User: How does an antibody grip a sheet that mixes positive and negative side chains with small greasy patches? That is the problem on NADH dehydrogenase [ubiquinone] 1 alpha subcomplex subunit 2, from Protostomia.

Target: MSVRLAGTALREIRIHVCQKSPASAGVRAFIENDYVGIKKANPQFPILIREASGIVPRVFARYEHGVERVATLEDLSRENVKSTITQLASQK

Starting antibody Fv: VH: EVQLVQSGAEVKKPGASVKVSCKASGYTFTDYNIHWVRQAPGQGLEWIGYIDPEDDRKTYARKFQGRVTMTADTSTSTVYMELSSLRSEDTAVYYCARTDMESNPTTGYWGQGTLVTVSS VL: DVQVTQSPSSLSASVGDRVTITCRSSQSDSELQYDSFYSWYLHKPGKAPQLLIYEASKRESGVPDRFSGSGSGTDFTLTISSLQPEDFATYYCQQGQILPATFGQGTKVEIK

Backbone model:
């Protein structure tokens, strides 16, 4: 277990993914292999997946006090997608 | 193709409210956020906030918190920005703009602008 | 809120000159080193702003090759490699990495 979301300043994560594009391959792999474990470890934390054709893969984080951050997931490996989300969870 | 058409110019007195509309066409309205930006005479661009028409999510700049309300009407593909308690410094051209995605304020598609004049 | 300051506030240049405009933010998200959601806009009187550069260095579709962006952390740069007559305008940077987003004060580029 490498991603802690509960008990941080982070309040919501939204992930964009294309079902087919090469740019989203890492995000798709992350969803297939890592998402369920993270969701089980953080059952009350909102993680929203938006799938759309041709969408550029990005992750959006909402924090306390209306702060929002965005990070690109374009062409990232599965591991780098996971590390990006872990880094967002450490911010405020 | 993608078009954002705004309502016409308005003249208001101090203390009044103004509601500017932004009608979207040429794309799926609920797929993209609408941002609002203004420019007062002789001043730079100022970000006001955004609305996500899909789930009514909004974020406003601190300066406008408590005075601005953004709404979306999916049946008419129209976003509204209402600014209350108007002051002379609110005189500006107000723009709506569509992002390529989500809350990212990078906006490639802009409305034509709406001049709001606040004078006694 | 993240504050963004442009430099210079204005400049004069001749057609063909290389022009550089800088943008500095009050805050860095250095722990997200691949995240540079800074944009550059061109704005002319009576027209809506035009997006030139997004994500610090990506050129918007239809924008000429003479426009380029670079930078990371807190310091970002727009470069016009060979100024053309149509490039007379005011340029704005915008940080969008942390909402509420903020624009720089603008840089007016005047042609001599």
């Amino acid at each position: 277990m490498s991603v802690r979301l509960a008990g941080t300043a982070l309040r919501e994560i939204r992930i964009h993914v294309c079902q087919k594009s090469p740019a989203s391959a890492g995000v798709r792999a992350f969803i297939e292999n890592d998402y369920v474990g993270i969701k089980k470890a953080n059952p009350q934390f909102p993680i929203l997946i938006r799938e759309a054709s041709g969408i550029v893969p990005r992750v959006f984080a909402r924090y306390e006090h209306g702060v929002e951050r965005v990070a690109t997931l374009e062409d990232l490996s599965r591991e780098n997608v996971k590390s990006t989300i872990t880094q967002l969870a450490s911010q405020k | 193709e993608v078009q954002l058409v705004q309502s016409g110019a308005e003249v208001k007195k101090p203390g009044a409210s103004v509601k500017v509309s932004c009608k979207a066409s040429g794309y799926t309205f609920t797929d993209y956020n609408i941002h609002w930006v203004r420019q007062a005479p002789g001043q730079g661009l100022e970000w006001i906030g955004y609305i996500d028409p899909e789930d009514d999510r909004k974020t406003y700049a601190r300066k406008f918190q408590g005075r601005v309300t953004m709404t979306a009407d999916t049946s008419t593909s129209t976003v509204y920005m209402e600014l209350s308690s108007l002051r002379s410094e609110d005189t500006a051209v107000y723009y709506c703009a569509r992002t390529d995605m989500e809350s990212n304020p990078t906006t490639g598609y802009w409305g034509q602008g709406t001049l709001v004049t606040v004078s006694s | 809120d993240v504050q963004v300051t442009q430099s210079p506030s204005s400049l004069s240049a001749s057609v063909g000159d290389r022009v550089t405009i800088t943008c500095r933010s009050s805050q860095s998200d250095s722990e997200l080193q691949y995240d540079s959601f800074y944009s550059w806009y061109l704005h002319k009187p009576g027209k809506a702003p035009q997006l030139l550069i997004y994500e610090a260095s990506k050129r918007e579709s239809g924008v000429p090759d003479r426009f380029s962006g670079s930078g990371s952390g807190t310091d970002f740069t727009l470069t016009i490699s060979s100024l053309q007559p149509e490039d007379f305008a005011t340029y704005y940077c915008q940080q969008g990495q942390i909402l509420p987003a903020t624009f720089g004060q603008g840089t007016k580029v005047e042609i001599k």

Model: It has to pair charges with their opposites and cover nonpolar surface without stranding polar groups. The structures here are computed, and each gain or loss in binding is a prediction model's judgment of the interface, not a measurement. Numbering runs sequentially along each chain, not by an antibody scheme.

User: Take heavy-chain R to D at position 57 and E to G at 102, with light-chain E to N at 31. R57 pairs with target E12, E102 engages target H16 and R50, and E31 grazes target Q87 and Q91. Harmful or helpful?

Model: Harmful, apparently: predicted binding falls, and the antibody has no reliable placement. Removing salt bridges could explain it, but the changes cannot be separated here.

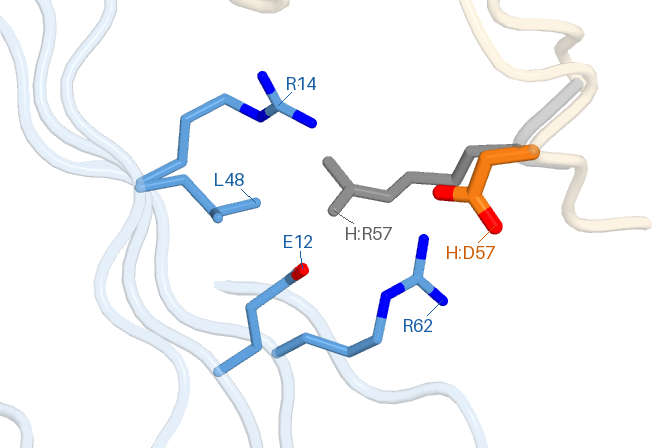
Heavy-chain R to D at position 57, overlaid on the earlier pose, with the old side chain gray, the new orange, and target E12, R14 and R62 blue. Dashes in these pictures mark polar contacts in a single prediction; the description keeps to bonds found in a majority of the models.

User: Back at the start, try heavy-chain R to T at position 57, M to D at 101 and N to V at 104. R57 also rests against target R62, while M101 and N104 skim target R58. A better or a worse binder?

Model: A worse one, by prediction. The docking is too uncertain to show what the new side chains do.

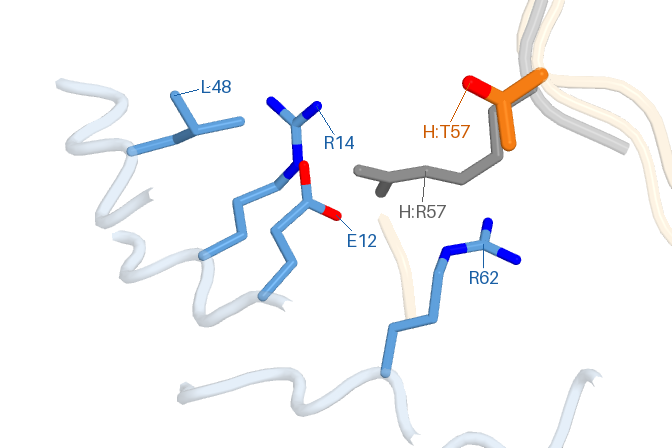
Heavy-chain R to T at position 57, overlaid near target E12, R14 and R62.

User: Do heavy-chain D to G at position 31 and D to L at 100 impair binding? D31 pairs with target R50, and D100 just reaches target R58.

Model: Yes, predicted binding is impaired, and no clear arrangement emerges. Stripping acids from beside target arginines probably costs electrostatic attraction.

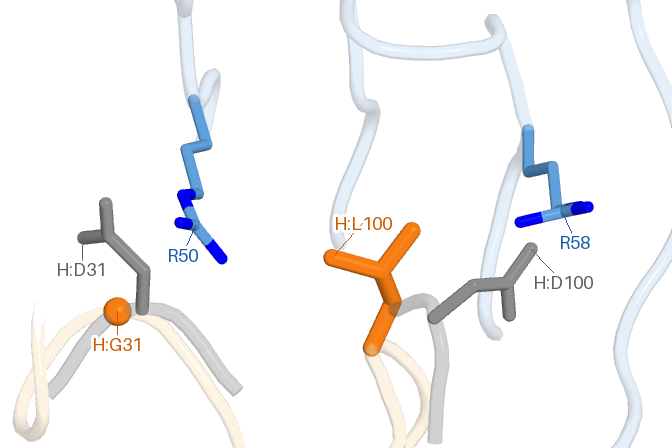
Heavy-chain D to G at position 31 and D to L at 100, overlaid near target R50 and R58.

User: What about heavy-chain R to T at position 57 and S to G at 103, with light-chain E to F at 31? R57 holds target E12, S103 brushes target F60, and E31 grazes the target helix. Harmful or helpful?

Model: Harmful, the model suggests. Without a dependable complex, contacts cannot apportion the blame.

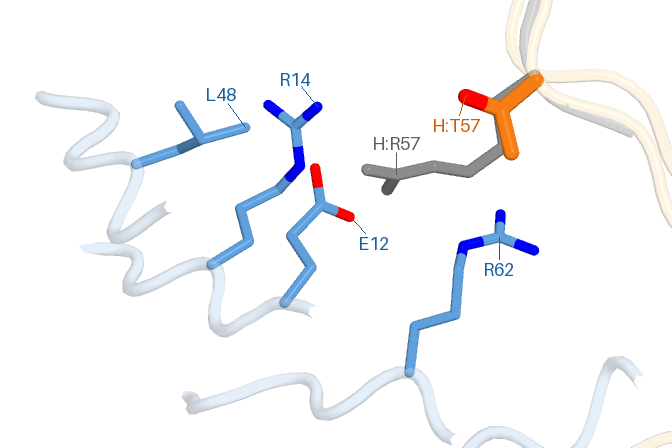
Heavy-chain R to T at position 57, superimposed beside target E12, R14 and R62.

User: Does heavy-chain R to Q at position 57 alone, replacing the partner of target E12, make a better or a worse binder?

Model: A worse predicted binder, with no settled pose. This isolates the arginine. Glutamine is long and polar but neutral, so the salt bridge seems to outweigh any repulsion from nearby target R14 and R62.

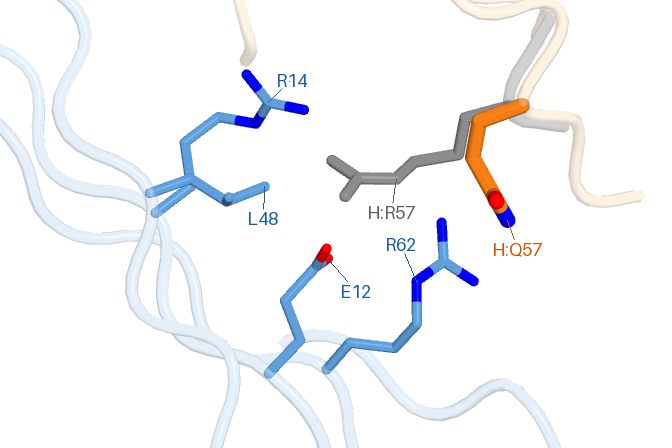
Heavy-chain R to Q at position 57, overlaid near target E12, R14 and R62.

User: Does heavy-chain T to N at position 59 impair binding? T59 hydrogen-bonds to target E68.

Model: No, it improves predicted binding, making this the best design so far. N59 keeps that bond, packs against target E68 and adds a hydrogen bond to the backbone of target G66. Light-chain F37 also gains contact with target R58. The amide's longer reach may help in this pose.

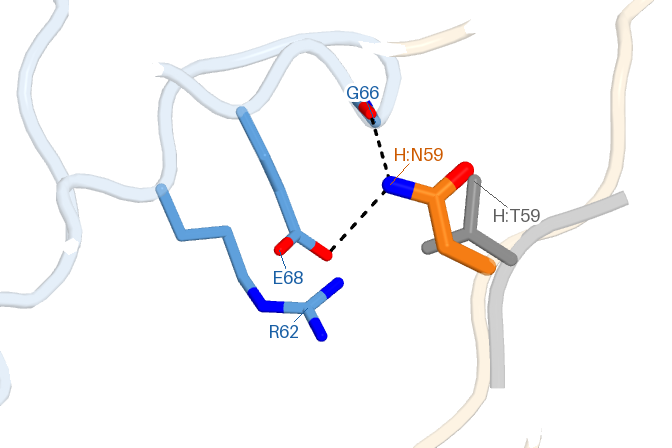
Heavy-chain T to N at position 59, with target R62, G66 and E68.

User: Building on that, is heavy-chain E to D at position 102 harmful or helpful? E102 now lies against target H16 and F60.

Model: Neither, apparently: predicted binding is comparable, and E102 stays. The shorter acid touches target I55 instead, perhaps an even trade that preserves the charge.

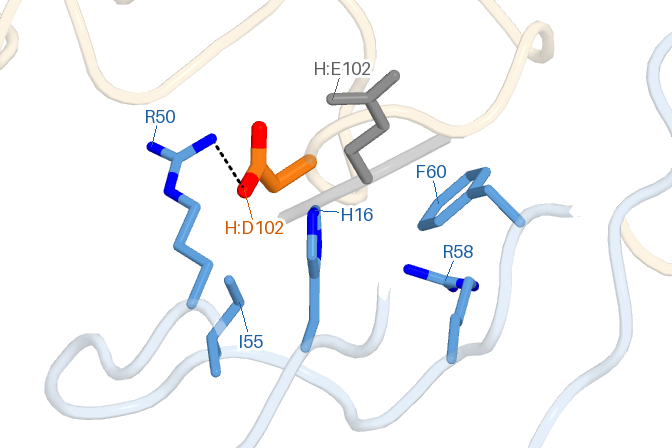
Heavy-chain E to D at position 102, with target H16, I55 and F60.

User: Consider heavy-chain R to G at position 57 and light-chain L to I at 99. R57 pairs with target E12, and L99 packs against target E68, their backbones hydrogen-bonded. Better or worse?

Model: Far worse in the prediction, with no trustworthy docking. Losing the arginine may suffice; isoleucine's own effect is unknown.

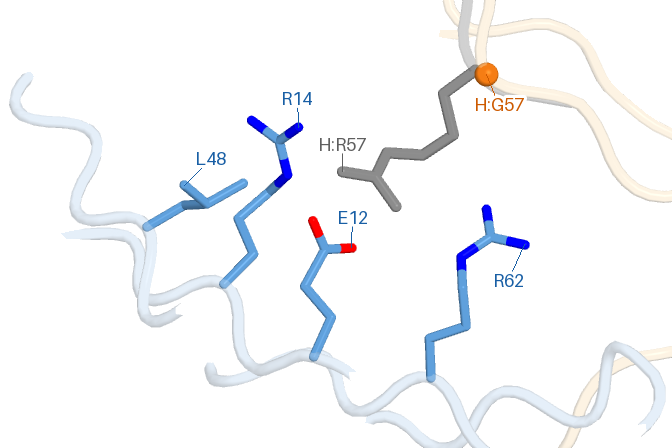
Heavy-chain R to G at position 57, overlaid near target E12, R14 and R62.

User: Do heavy-chain Y to H at position 50 and R to G at 57, plus light-chain L to D at 32, impair binding? Y50 hydrogen-bonds to target E68, R57 holds target E12, and L32 leans on target Q87 and Q91.

Model: Yes, modelled binding is severely impaired, and the placement is unresolved. Besides removing the salt bridge, this design puts a charge where leucine packs, which may add to the cost.

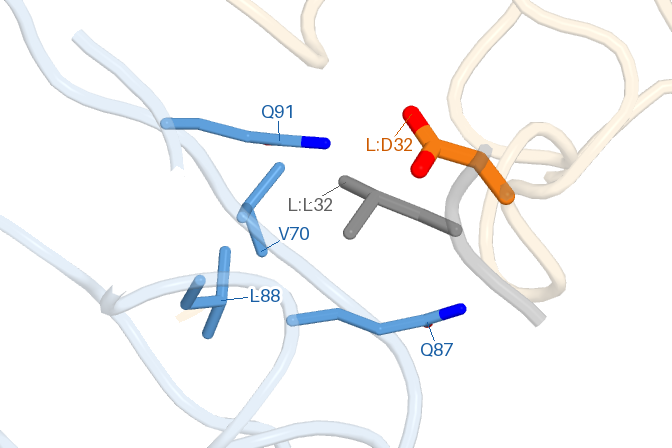
Light-chain L to D at position 32, overlaid near target Q87, L88 and Q91.

User: Try heavy-chain Y to R at position 50 and S to V at 103, with light-chain Y to W at 34. Y50 bonds to target E68, S103 skims target H16 and R58, and Y34 touches target L76. Harmful or helpful?

Model: Very harmful, the prediction says, and it offers no firm pose. Arginine might seem suited to target E68, but complementary charge also needs the geometry to fit. Any of these changes could be responsible.

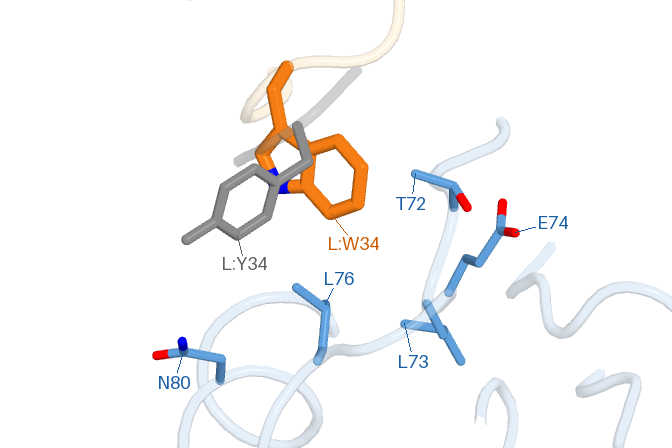
Light-chain Y to W at position 34, with target T72, E74 and L76.

User: Does light-chain E to Y at position 55 make a better or a worse binder? E55 forms a salt bridge with target R58, though it sits near acidic target E74.

Model: A far worse predicted binder, which the model cannot place reliably. Tyrosine removes a countercharge for target R58 and adds bulk; either may matter.

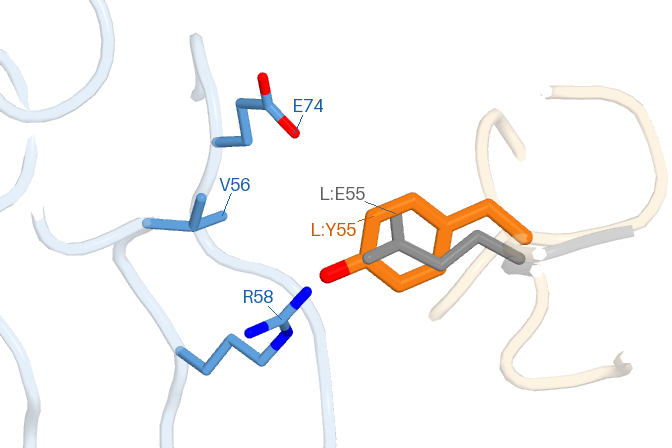
Light-chain E to Y at position 55, overlaid near target R58 and E74.

User: Do heavy-chain R to D at position 57, light-chain L to F at 32 and light-chain G to L at 96 impair binding? R57 pairs with target E12, L32 meets the target helix, and G96 grazes target V70.

Model: Yes, computed binding drops sharply, leaving the docking uncertain. Aspartate would probably repel target E12, and the larger light-chain residues may crowd the interface.

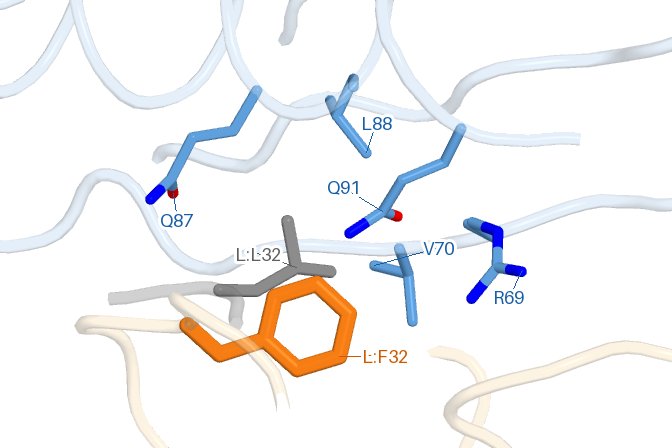
Light-chain L to F at position 32, overlaid near target Q87, L88 and Q91.

User: Are heavy-chain P to W at position 105 and light-chain F to L at 37 harmful or helpful? P105 has no consistent target contact, whereas F37 covers target R58, V70, A71 and T72.

Model: Harmful, going by the prediction. W105 reaches target F60 and E68 through V70, but L37 retains only V70. Heavy-chain D55 loses its salt bridge to target R14, and light-chain Y34 leaves target L76. The new packing apparently fails to repay those losses.

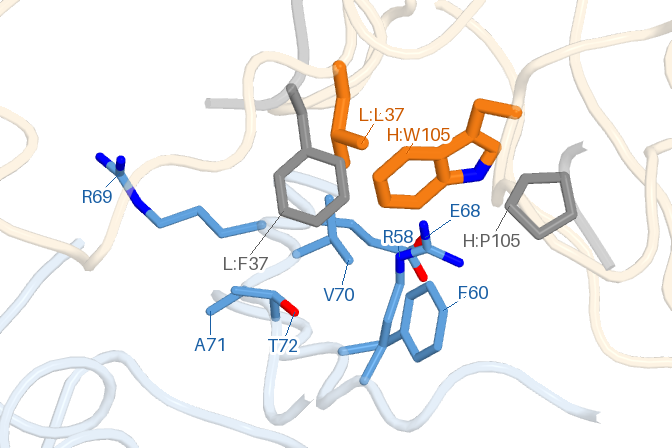
Heavy-chain P to W at position 105 and light-chain F to L at 37, with target R58, F60, E68 and V70.

User: Take light-chain D to R at position 35 and Q to F at 97. D35 brushes target T72, and Q97 hydrogen-bonds to the backbone of target V70. Better or worse?

Model: Far worse, as modelled, with no convincing complex. Phenylalanine lacks a hydrogen-bonding side chain, and another positive charge may be unwelcome near target R58, but neither explanation is isolated.

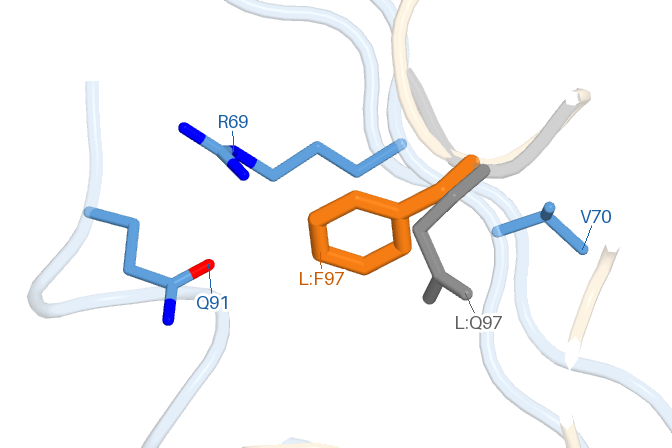
Light-chain Q to F at position 97, overlaid near target R69, V70 and Q91.

User: Do heavy-chain P to R at position 105 and light-chain Y to K at 34 impair binding? P105 has no regular target partner, and Y34 rests on target L76.

Model: No, predicted binding improves greatly, and this becomes the best design so far. R105 hydrogen-bonds to the backbone of target E68 and packs against V70, while K34 meets target T72. The pose shifts: heavy-chain E102 replaces light-chain E55 in pairing with target R58, and light-chain Q97 loses its backbone-to-backbone bond with target V70. Arginine's long stem and polar tip plausibly suit this strand, though the credit belongs to the pair.

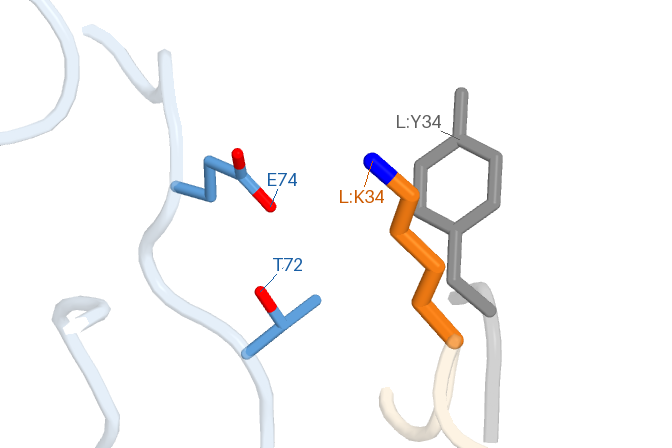
Light-chain Y to K at position 34 near target T72 and E74, with the old binder overlaid on the new pose.

User: From there, are heavy-chain R to E at position 57 and R to N at 105 harmful or helpful? R57 still pairs with target E12, and R105 holds target E68 and V70.

Model: Very harmful to predicted binding. The antibody docks differently, with E57 near like-charged target E79 and N105 bonded to target S83. Losing both arginines probably unmoors it.

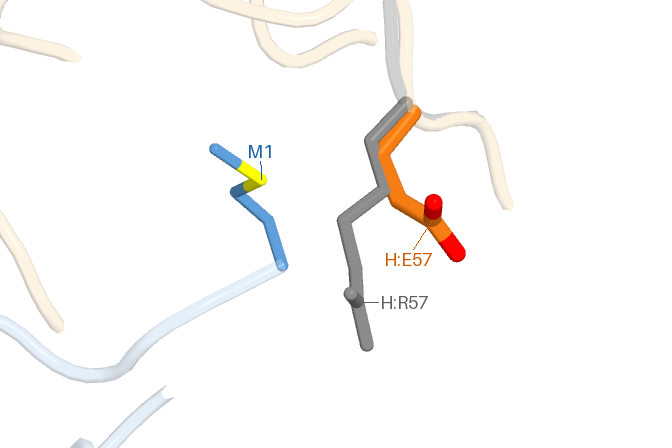
Heavy-chain R to E at position 57 and target M1, with the old binder overlaid on the new pose.

User: Consider heavy-chain N to T at position 59 and M to D at 101, with light-chain E to F at 31. N59 bonds to target G66 and E68; the others now lack lasting target contacts. Better or worse?

Model: A better predicted binder, and now the best design so far. T59 hydrogen-bonds to target R62 and E68, so threonine also seems to fit this pose. D101 pairs with target R58 as heavy-chain E102 and light-chain D35 give up their bridges to it. F31 packs against target Q87, L88 and Q91, while light-chain L32 leaves Q87. The new charge pair and helix packing probably help. D101 and F31 each appear in an earlier losing design, where replacing heavy-chain R57 may mask any benefit.

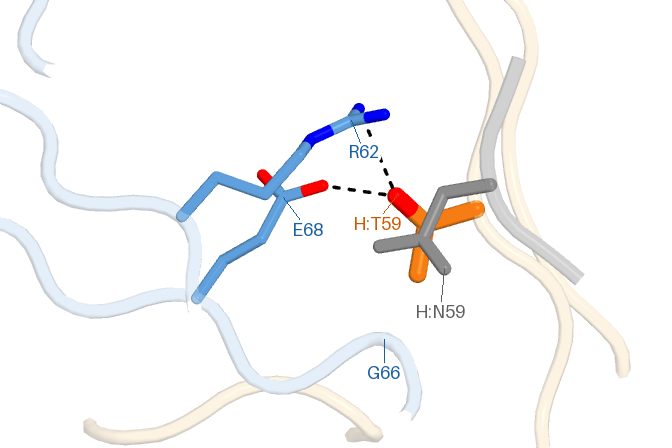
Heavy-chain N to T at position 59, with target R62, G66 and E68.

User: On that design, do heavy-chain R to T at position 57 and light-chain F to N at 31 impair binding? R57 contacts target E12, R14 and R62, and F31 covers the target helix.

Model: Yes, expected binding is badly impaired, and no pose is credible. Giving up the salt bridge and aromatic packing together is the likely cause.

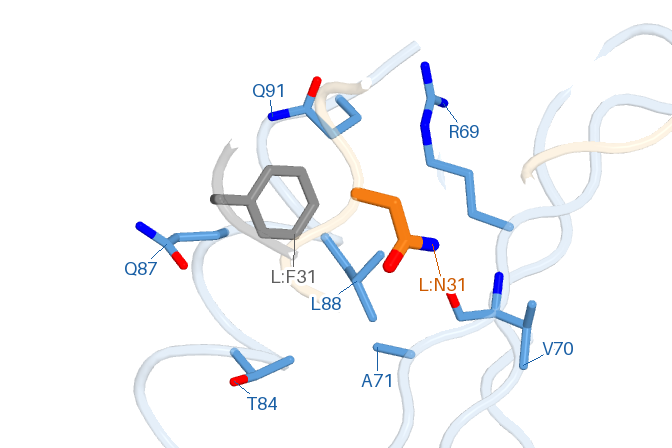
Light-chain F to N at position 31, overlaid near target Q87, L88 and Q91.

User: Which design ranks highest overall?

Model: This one, predicted to bind far better than the start: VH: EVQLVQSGAEVKKPGASVKVSCKASGYTFTDYNIHWVRQAPGQGLEWIGYIDPEDDRKTYARKFQGRVTMTADTSTSTVYMELSSLRSEDTAVYYCARTDDESNRTTGYWGQGTLVTVSS VL: DVQVTQSPSSLSASVGDRVTITCRSSQSDSFLQKDSFYSWYLHKPGKAPQLLIYEASKRESGVPDRFSGSGSGTDFTLTISSLQPEDFATYYCQQGQILPATFGQGTKVEIK

It carries heavy-chain M to D at position 101 and P to R at 105, plus light-chain E to F at 31 and Y to K at 34. Heavy-chain position 59 is back to threonine.

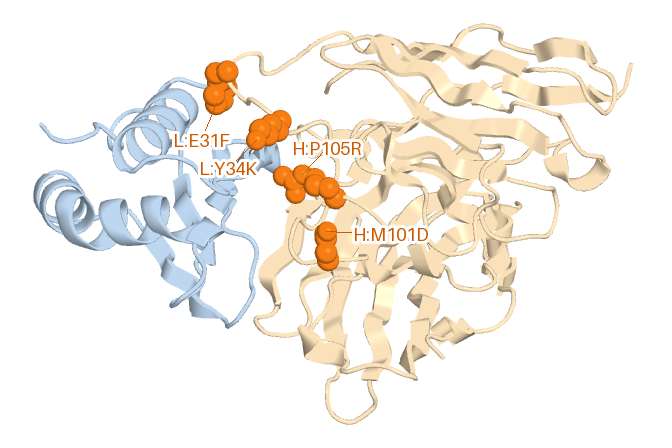
The final complex, with the target pale blue, the binder pale orange and side chains that differ from the start as orange spheres.

User: What does this target want from a binder?

Model: The predictions favor charges matched locally. The clearest case is heavy-chain R57 opposite target E12: every design replacing it fares worse, including the lone change to glutamine. Acids suit the target's arginines, with heavy-chain D55 at R14, heavy-chain D101 at R58 and light-chain D29 at R69. The acid serving target R58 can vary between designs.

Around target E68, they favor hydrogen-bonding side chains: heavy-chain Y50, a small polar residue at heavy-chain 59, and heavy-chain R105 reaching the backbone, alongside the backbone bond from light-chain L99. Nonpolar cover comes from light-chain F37 on target V70, L32 on target A71 and F31 on the target helix. The retained changes all arrive in groups, so their individual worth is inferred.

The predictions argue against removing the acids that face target arginines, making light-chain 31 or 32 small and polar, or shrinking light-chain F37 while adding bulk at heavy-chain 105, though that evidence mostly comes from combined changes. Above all, they disfavor neutralizing or reversing the charge at heavy-chain 57.